Scientist: The target is a DUF429 domain-containing protein from Desulfoluna.

Target sequence: MARFVGIDVQVKRPCCYAVSDEDGVIVGSGWFRDVLSFRDELERRFAGHALHVGIDACRVPLTTSRPWYWDRSKGRWRPKTHRDKGYGRHCEVVISALGLARPQWTPTLDAAPEWMKIGFSLFKSLDEIAVTHEAFPSAIYTLLHGNTDIRLTLDFSQFAPGPKDMLDACLLAASVRRFASGHGAEVGGGDGLGTIILPGPVPENSMPELFRWPGK

Starting minibinder: MSLLEKARQFAEHFYKRISSKSGSSSLKLIMKSGDGTATLTFEKSDDDDDDDDGSAFLRADVELTSKDGDVSRFEILVTKDGSTIRRLR

This is the structural model for those sequences.
Amino acid sequence: MARFVGIDVQVKRPCCYAVSDEDGVIVGSGWFRDVLSFRDELERRFAGHALHVGIDACRVPLTTSRPWYWDRSKGRWRPKTHRDKGYGRHCEVVISALGLARPQWTPTLDAAPEWMKIGFSLFKSLDEIAVTHEAFPSAIYTLLHGNTDIRLTLDFSQFAPGPKDMLDACLLAASVRRFASGHGAEVGGGDGLGTIILPGPVPENSMPELFRWPGK
Amino acid sequence: MSLLEKARQFAEHFYKRISSKSGSSSLKLIMKSGDGTATLTFEKSDDDDDDDDGSAFLRADVELTSKDGDVSRFEILVTKDGSTIRRLR
Repeated sequence: MARFVGIDVQVKRPCCYAVSDEDGVIVGSGWFRDVLSFRDELERRFAGHALHVGIDACRVPLTTSRPWYWDRSKGRWRPKTHRDKGYGRHCEVVISALGLARPQWTPTLDAAPEWMKIGFSLFKSLDEIAVTHEAFPSAIYTLLHGNTDIRLTLDFSQFAPGPKDMLDACLLAASVRRFASGHGAEVGGGDGLGTIILPGPVPENSMPELFRWPGK
Repeated sequence: MSLLEKARQFAEHFYKRISSKSGSSSLKLIMKSGDGTATLTFEKSDDDDDDDDGSAFLRADVELTSKDGDVSRFEILVTKDGSTIRRLR
């Protein structure tokens, strides 16, 4: 039996999370500050369940500068130039080029802000007990706006509705659930720096070069 | 917190996420609790010939079914200035 977890990463306030079951029923939620304590709590509370976790954070830092940039006007990749900052991962370029959201453009670890470092730690720690996914609420909202066939269920029949700052965490849990059932998409990953999942399809056939990372 | 107030919170949050996008769209969301079921249908009006005083707004049509089977309908209107709830029947 599976459980689907959404995590909304924050710095000034505790991170928040929501958990749904296979039917989309919200069966848990809360806040945490300590990643290791949270991992241990999830493992204990949901022992015997396969965990799928959607995290609103960047999976990994860059180890080297990003070598390829998407030229939207020509619909093709170009090499990095001296004017380019060199931040970002393939998954972020795809999200941006599709117009789904403005990415934060992941840097190297030395340049990463605190909220990204929390995310890197979450992925590292939760990979030990779960299948983890990077998700992006702004991109999900844009996709839902543009696609009336996507239906997400938030069932609070066994859990009183939480405060409004948990809505993104609930949305992330529902999105991971839809992806895990085979009704979503996974973008990026050609550079080996992870993917971003979405709860619905993307127009890969109309821009196949975007989804194929150049180089060797 | 009631399902209706949770629906209002989601409508305000969704508006914030999509208010700058051009075009019309809709979203369907189902919320359930021990108190019943709320089915929300969202519709964003774009700036065509708009008779209701200007800026883009989000309308949520809420059908609330109680655990006893009673159905109530509400409209949640969200603008840049806030939201209002109106019972329809």

Colleague: Every structure and outcome here is a model's prediction and may not reflect real binding.

Scientist: The first round mutates the binder with K21R and K32P. Is it predicted to bind tighter or looser than the start?

Colleague: Looser, with no reliable pose. Originally, loop residue K21 hydrogen-bonds to target T142, and strand residue K32 rests on target D155. Proline lacks a backbone NH and may disrupt the strand, but either mutation could be responsible. The start remains the incumbent.

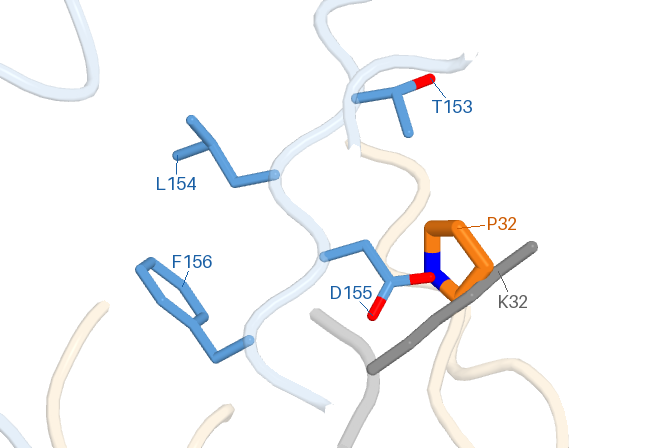
K32P near target D155 and F156, with the old side chain gray, the new one orange and target residues blue. The close-ups each come from a single predicted structure, whose polar contacts are dashed; the text counts only contacts that most of the models share.

Scientist: Do Q9E and M31L weaken or strengthen the predicted association?

Colleague: They strengthen it, and both enter the incumbent. In the binder's strand, M31 packs against target F156, whereas L31 meets L154. In its first helix, position 9 only grazes target K164 before and after. Leucine may fit the hydrophobic surface better, or glutamate may attract the lysine.

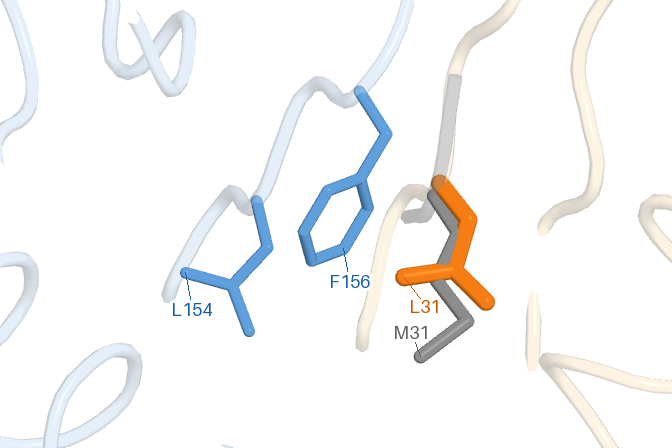
M31L beside target L154 and F156.

Scientist: I'm deciding whether to order M1Y, F10L and S26T together. Is binding expected to be better or worse?

Colleague: Far worse, with no dependable placement. Helix residue F10 covers target L154 and L167 in the incumbent, while M1 makes no lasting contact and loop residue S26 skims target L144 and H145. The culprit is unclear.

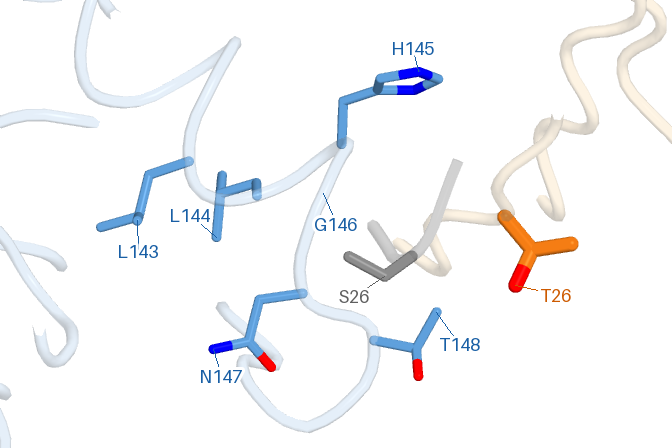
S26T near target L144, H145 and N147.

Scientist: Are K6P and I30L tighter or looser in the model?

Colleague: Looser. Binder position 6 still touches target P161, and L30 keeps its backbone bond to target L154 while adding one to L152. The contacts don't explain the drop, though proline may destabilize the binder's helix.

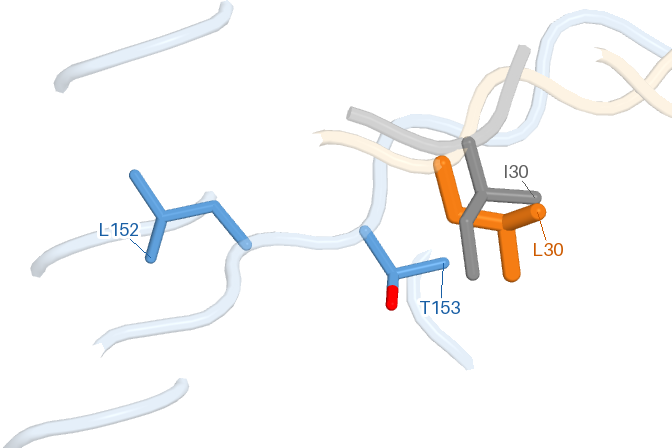
I30L beside target L152 and T153.

Scientist: Do M1D, K32E and S33I strengthen or weaken predicted binding?

Colleague: They weaken it greatly, leaving the pose uncertain. The incumbent's K32 lies against target D155 and pairs its backbone with F156, which neighbouring S33 brushes. Glutamate could be repelled by that aspartate, although its effect isn't isolated.

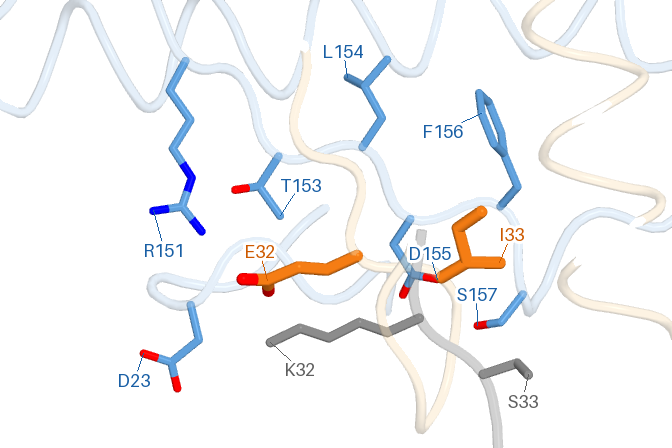
K32E and S33I near target D155, F156 and S157.

Scientist: Would an order of R17S with K21A be expected to bind better or worse?

Colleague: Worse. From the binder's helix, R17 forms a salt bridge with target D168, hydrogen-bonds to S138 and packs against Y141. Serine keeps only the Y141 contact. Position 21 has no consistent contact in either design, so losing arginine's reach and charge is the likelier cause.

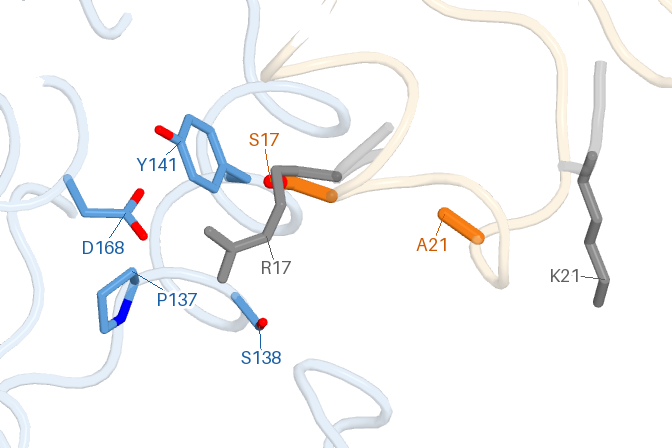
R17S and K21A, with target S138, Y141 and D168.

Scientist: Is the predicted grip tighter or looser with K32Y and S33D?

Colleague: Looser. Y32 retains the contacts with target D155 and F156 and adds S157, while D33 stays peripheral. Binder H13 loses target Y141, but the strand gains contacts, so there is no clear structural explanation. Removing a positive charge and adding a negative one near D155 might contribute.

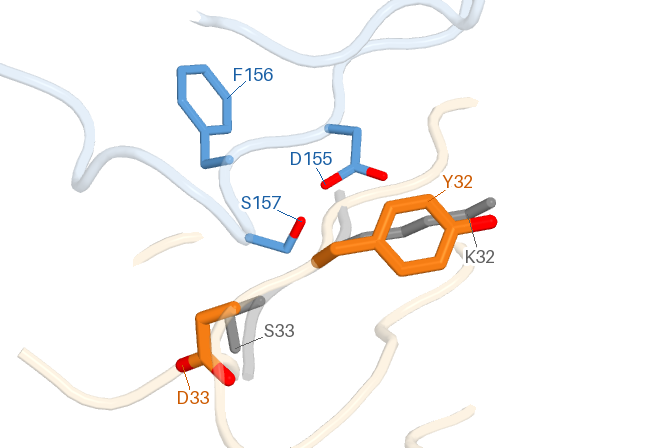
K32Y and S33D beside target D155, F156 and S157.

Scientist: Do M1K, F14V and L31K weaken or strengthen the modelled complex?

Colleague: They weaken it severely, and no convincing pose emerges. In the incumbent, helix residue F14 sits against target Y141 and H145, and L31 against L154. Burying lysine's charge beside that leucine is plausibly costly, though the smaller valine could matter too.

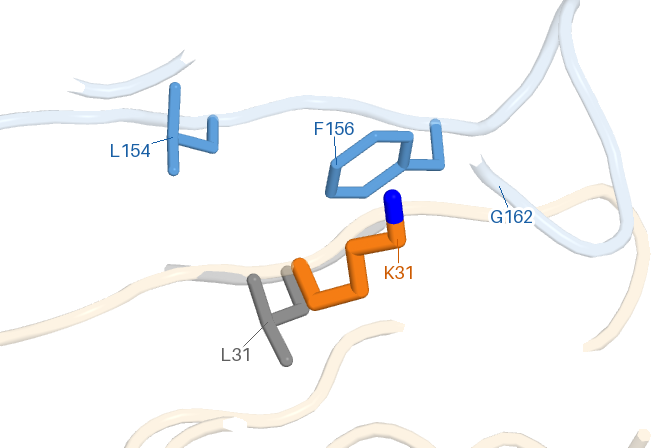
L31K near target L154 and F156, with the variant superimposed on the earlier design's pose.

Scientist: Suppose I order F10L, I30L and K32L. Better or worse, by prediction?

Colleague: Much worse, without a trustworthy pose. These replace the ring resting on target L154 and L167, plus two strand residues whose backbones pair with L154 and F156. Both F10L variants fare badly, but each carries other mutations.

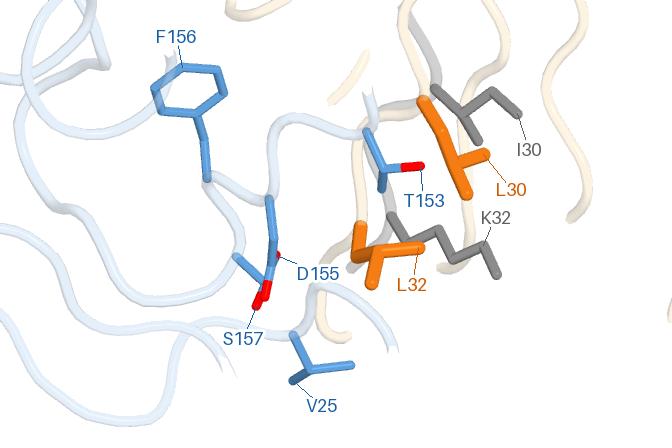
K32L and I30L near target T153, D155 and F156.

Scientist: Are F10A, S26N and K28V computed to bind tighter or looser?

Colleague: Tighter, and all three join the incumbent. Where S26 only skims the target, N26 hydrogen-bonds to the backbone of L144, G146 and T148. V28 removes a positive charge beside target R151 and pairs its backbone with I150 and L152. Loop anchoring and reduced repulsion could both help. A10 gives up most of the phenylalanine's packing, so that ring is dispensable in this combination.

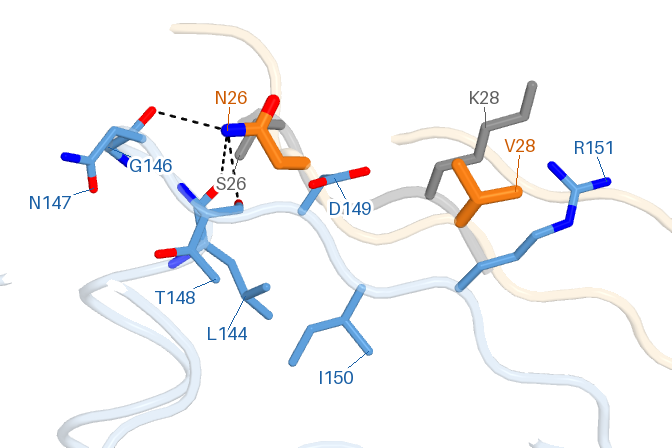
S26N and K28V near target L144, G146, T148 and R151.

Scientist: Do R17Y, S19G and L27M strengthen or weaken the expected association?

Colleague: They weaken it. Y17 hydrogen-bonds to target D168 but cannot form a salt bridge. Strand residue L27 packs against target L144, I150 and L152, whereas methionine keeps only L144. G19 loses a faint contact with target T142. Lost charge pairing, poorer packing or a floppier loop could each contribute.

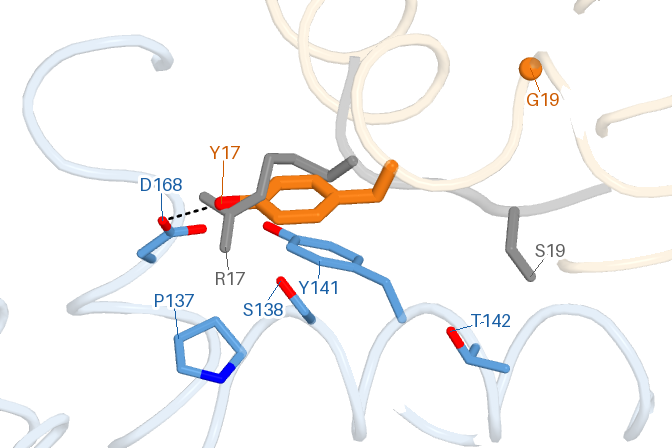
R17Y and S19G near target S138, Y141, T142 and D168.

Scientist: If I order S19P, should I expect better or worse binding?

Colleague: Far better, the model predicts, and it becomes the incumbent. Serine just brushes target T142, while proline nestles against Y141, T142 and H145. Binder I18 also gains Y141, and binder S24 gains a backbone bond to G146. This mutation earns the credit alone, probably by supplying a nonpolar ring and stiffening the loop after the helix.

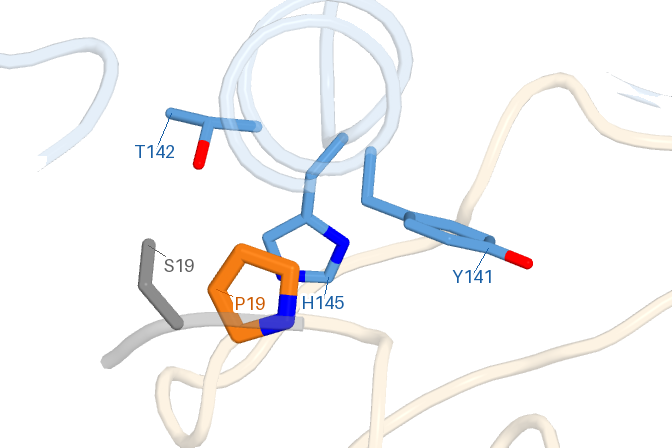
S19P beside target Y141, T142 and H145.

Scientist: Are F14V, S24P and I30T predicted to be tighter or looser?

Colleague: Neither, so the incumbent stays. V14 keeps target L167 but loses Y141, and binder H13 loses its hold on L167 and D168. P24 adds a backbone bond to target H145, and T30 preserves the strand pairing. Gains may offset losses, and valine at 14 is evidently tolerable here.

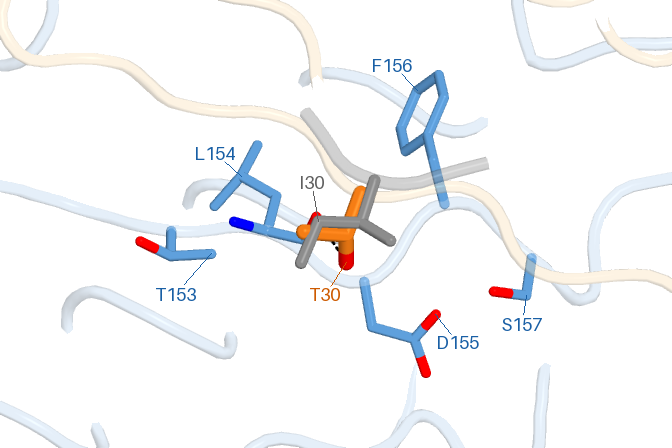
I30T beside target T153, L154 and F156.

Scientist: Do S25V and I30T weaken or strengthen binding in the model?

Colleague: They do neither, and aren't kept. V25 packs against target L144, which serine hardly reaches, but the binder's loop loses contacts with H145 and G146. T30 pairs with target L152 and L154 instead of L154 and F156. Threonine, β-branched like isoleucine, seems acceptable in this strand.

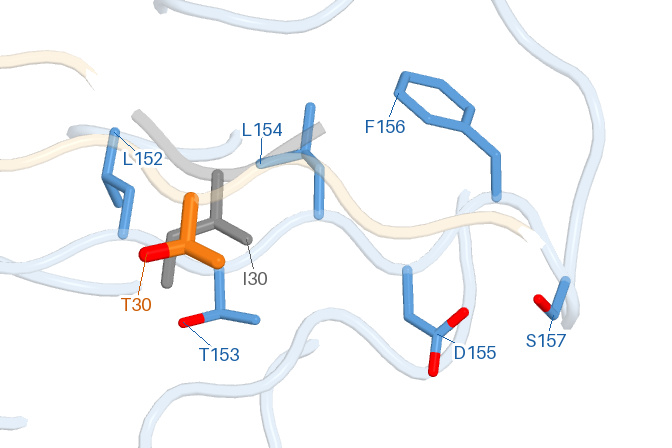
I30T along target L152 to F156.

Scientist: What about ordering I18V with I30T? Is the forecast better or worse?

Colleague: Far worse. The shorter V18 touches target H145 instead of Y141. Binder P19 also loses Y141, and binder F14 loses L167. T30 pairs as in the previous round, and because it appears in two neutral variants, I18V is the stronger suspect.

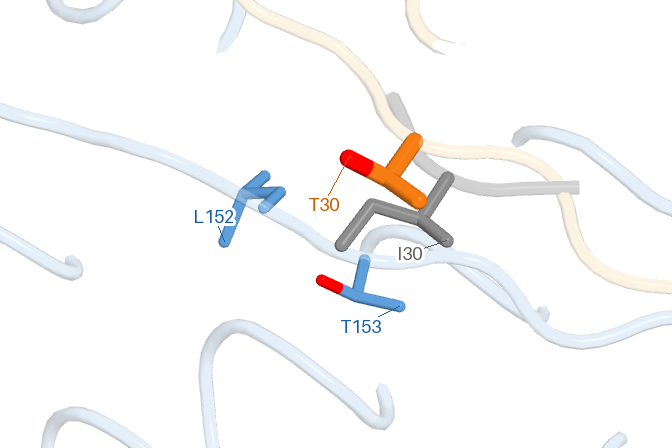
I30T near target L152 and T153, with the old binder superimposed on the new pose.

Scientist: Is the variant with K21L, S24Y and S25L modelled as tighter or looser?

Colleague: Looser. L21 and Y24 keep their backbone bonds to target H145 and G146. L25 adds packing against L144 and H145, while binder P19 loses H145. Bulkier side chains may crowd the loop, but the contacts don't settle it.

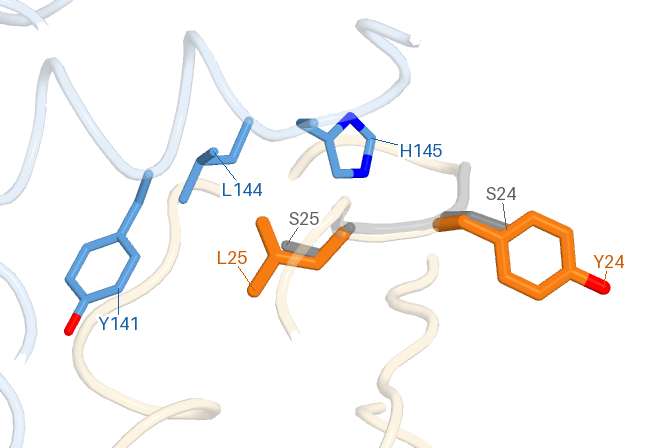
S24Y and S25L near target Y141, L144 and H145.

Scientist: Which design is best overall?

Colleague: The incumbent carrying Q9E, F10A, S19P, S26N, K28V and M31L. It has a confidently modelled interface and is predicted to bind far better than the start.

Its sequence: MSLLEKAREAAEHFYKRIPSKSGSSNLVLILKSGDGTATLTFEKSDDDDDDDDGSAFLRADVELTSKDGDVSRFEILVTKDGSTIRRLR

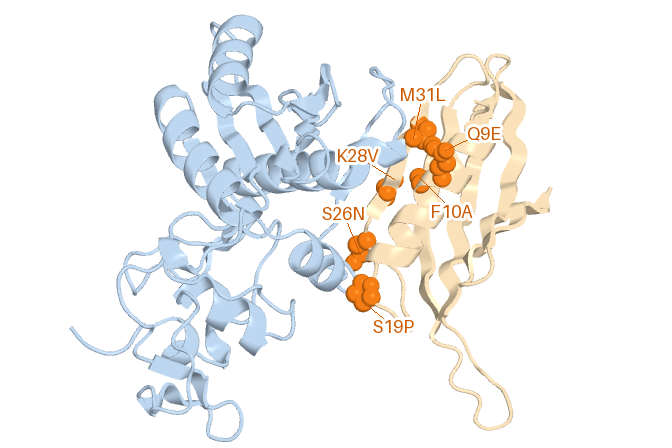
The whole complex, with the target pale blue, the binder pale orange and side chains that differ from the start as orange spheres.

Scientist: So what does this target want from a binder?

Colleague: The predictions favor a helix, loop and strand working together. In the binder's helix, R17 supplies a long, positive side chain for target D168 and S138, while H13 and F14 cover L167. In the loop, proline at 19 has the clearest support, packing with I18 against target Y141, and N26 offers an amide to the target's backbone. The binder's strand pairs along target L152 to F156. It favors nonpolar side chains at 27, 29 and 31, facing L144, L152, L154 and F156, an uncharged residue at 28 beside R151, and isoleucine or threonine at 30.

The cautions are less certain because they come from combined mutations. The predictions argue against replacing R17 or K32, shortening I18, putting a charge at 31, loading the loop with bulky residues, or placing proline within the helix or strand.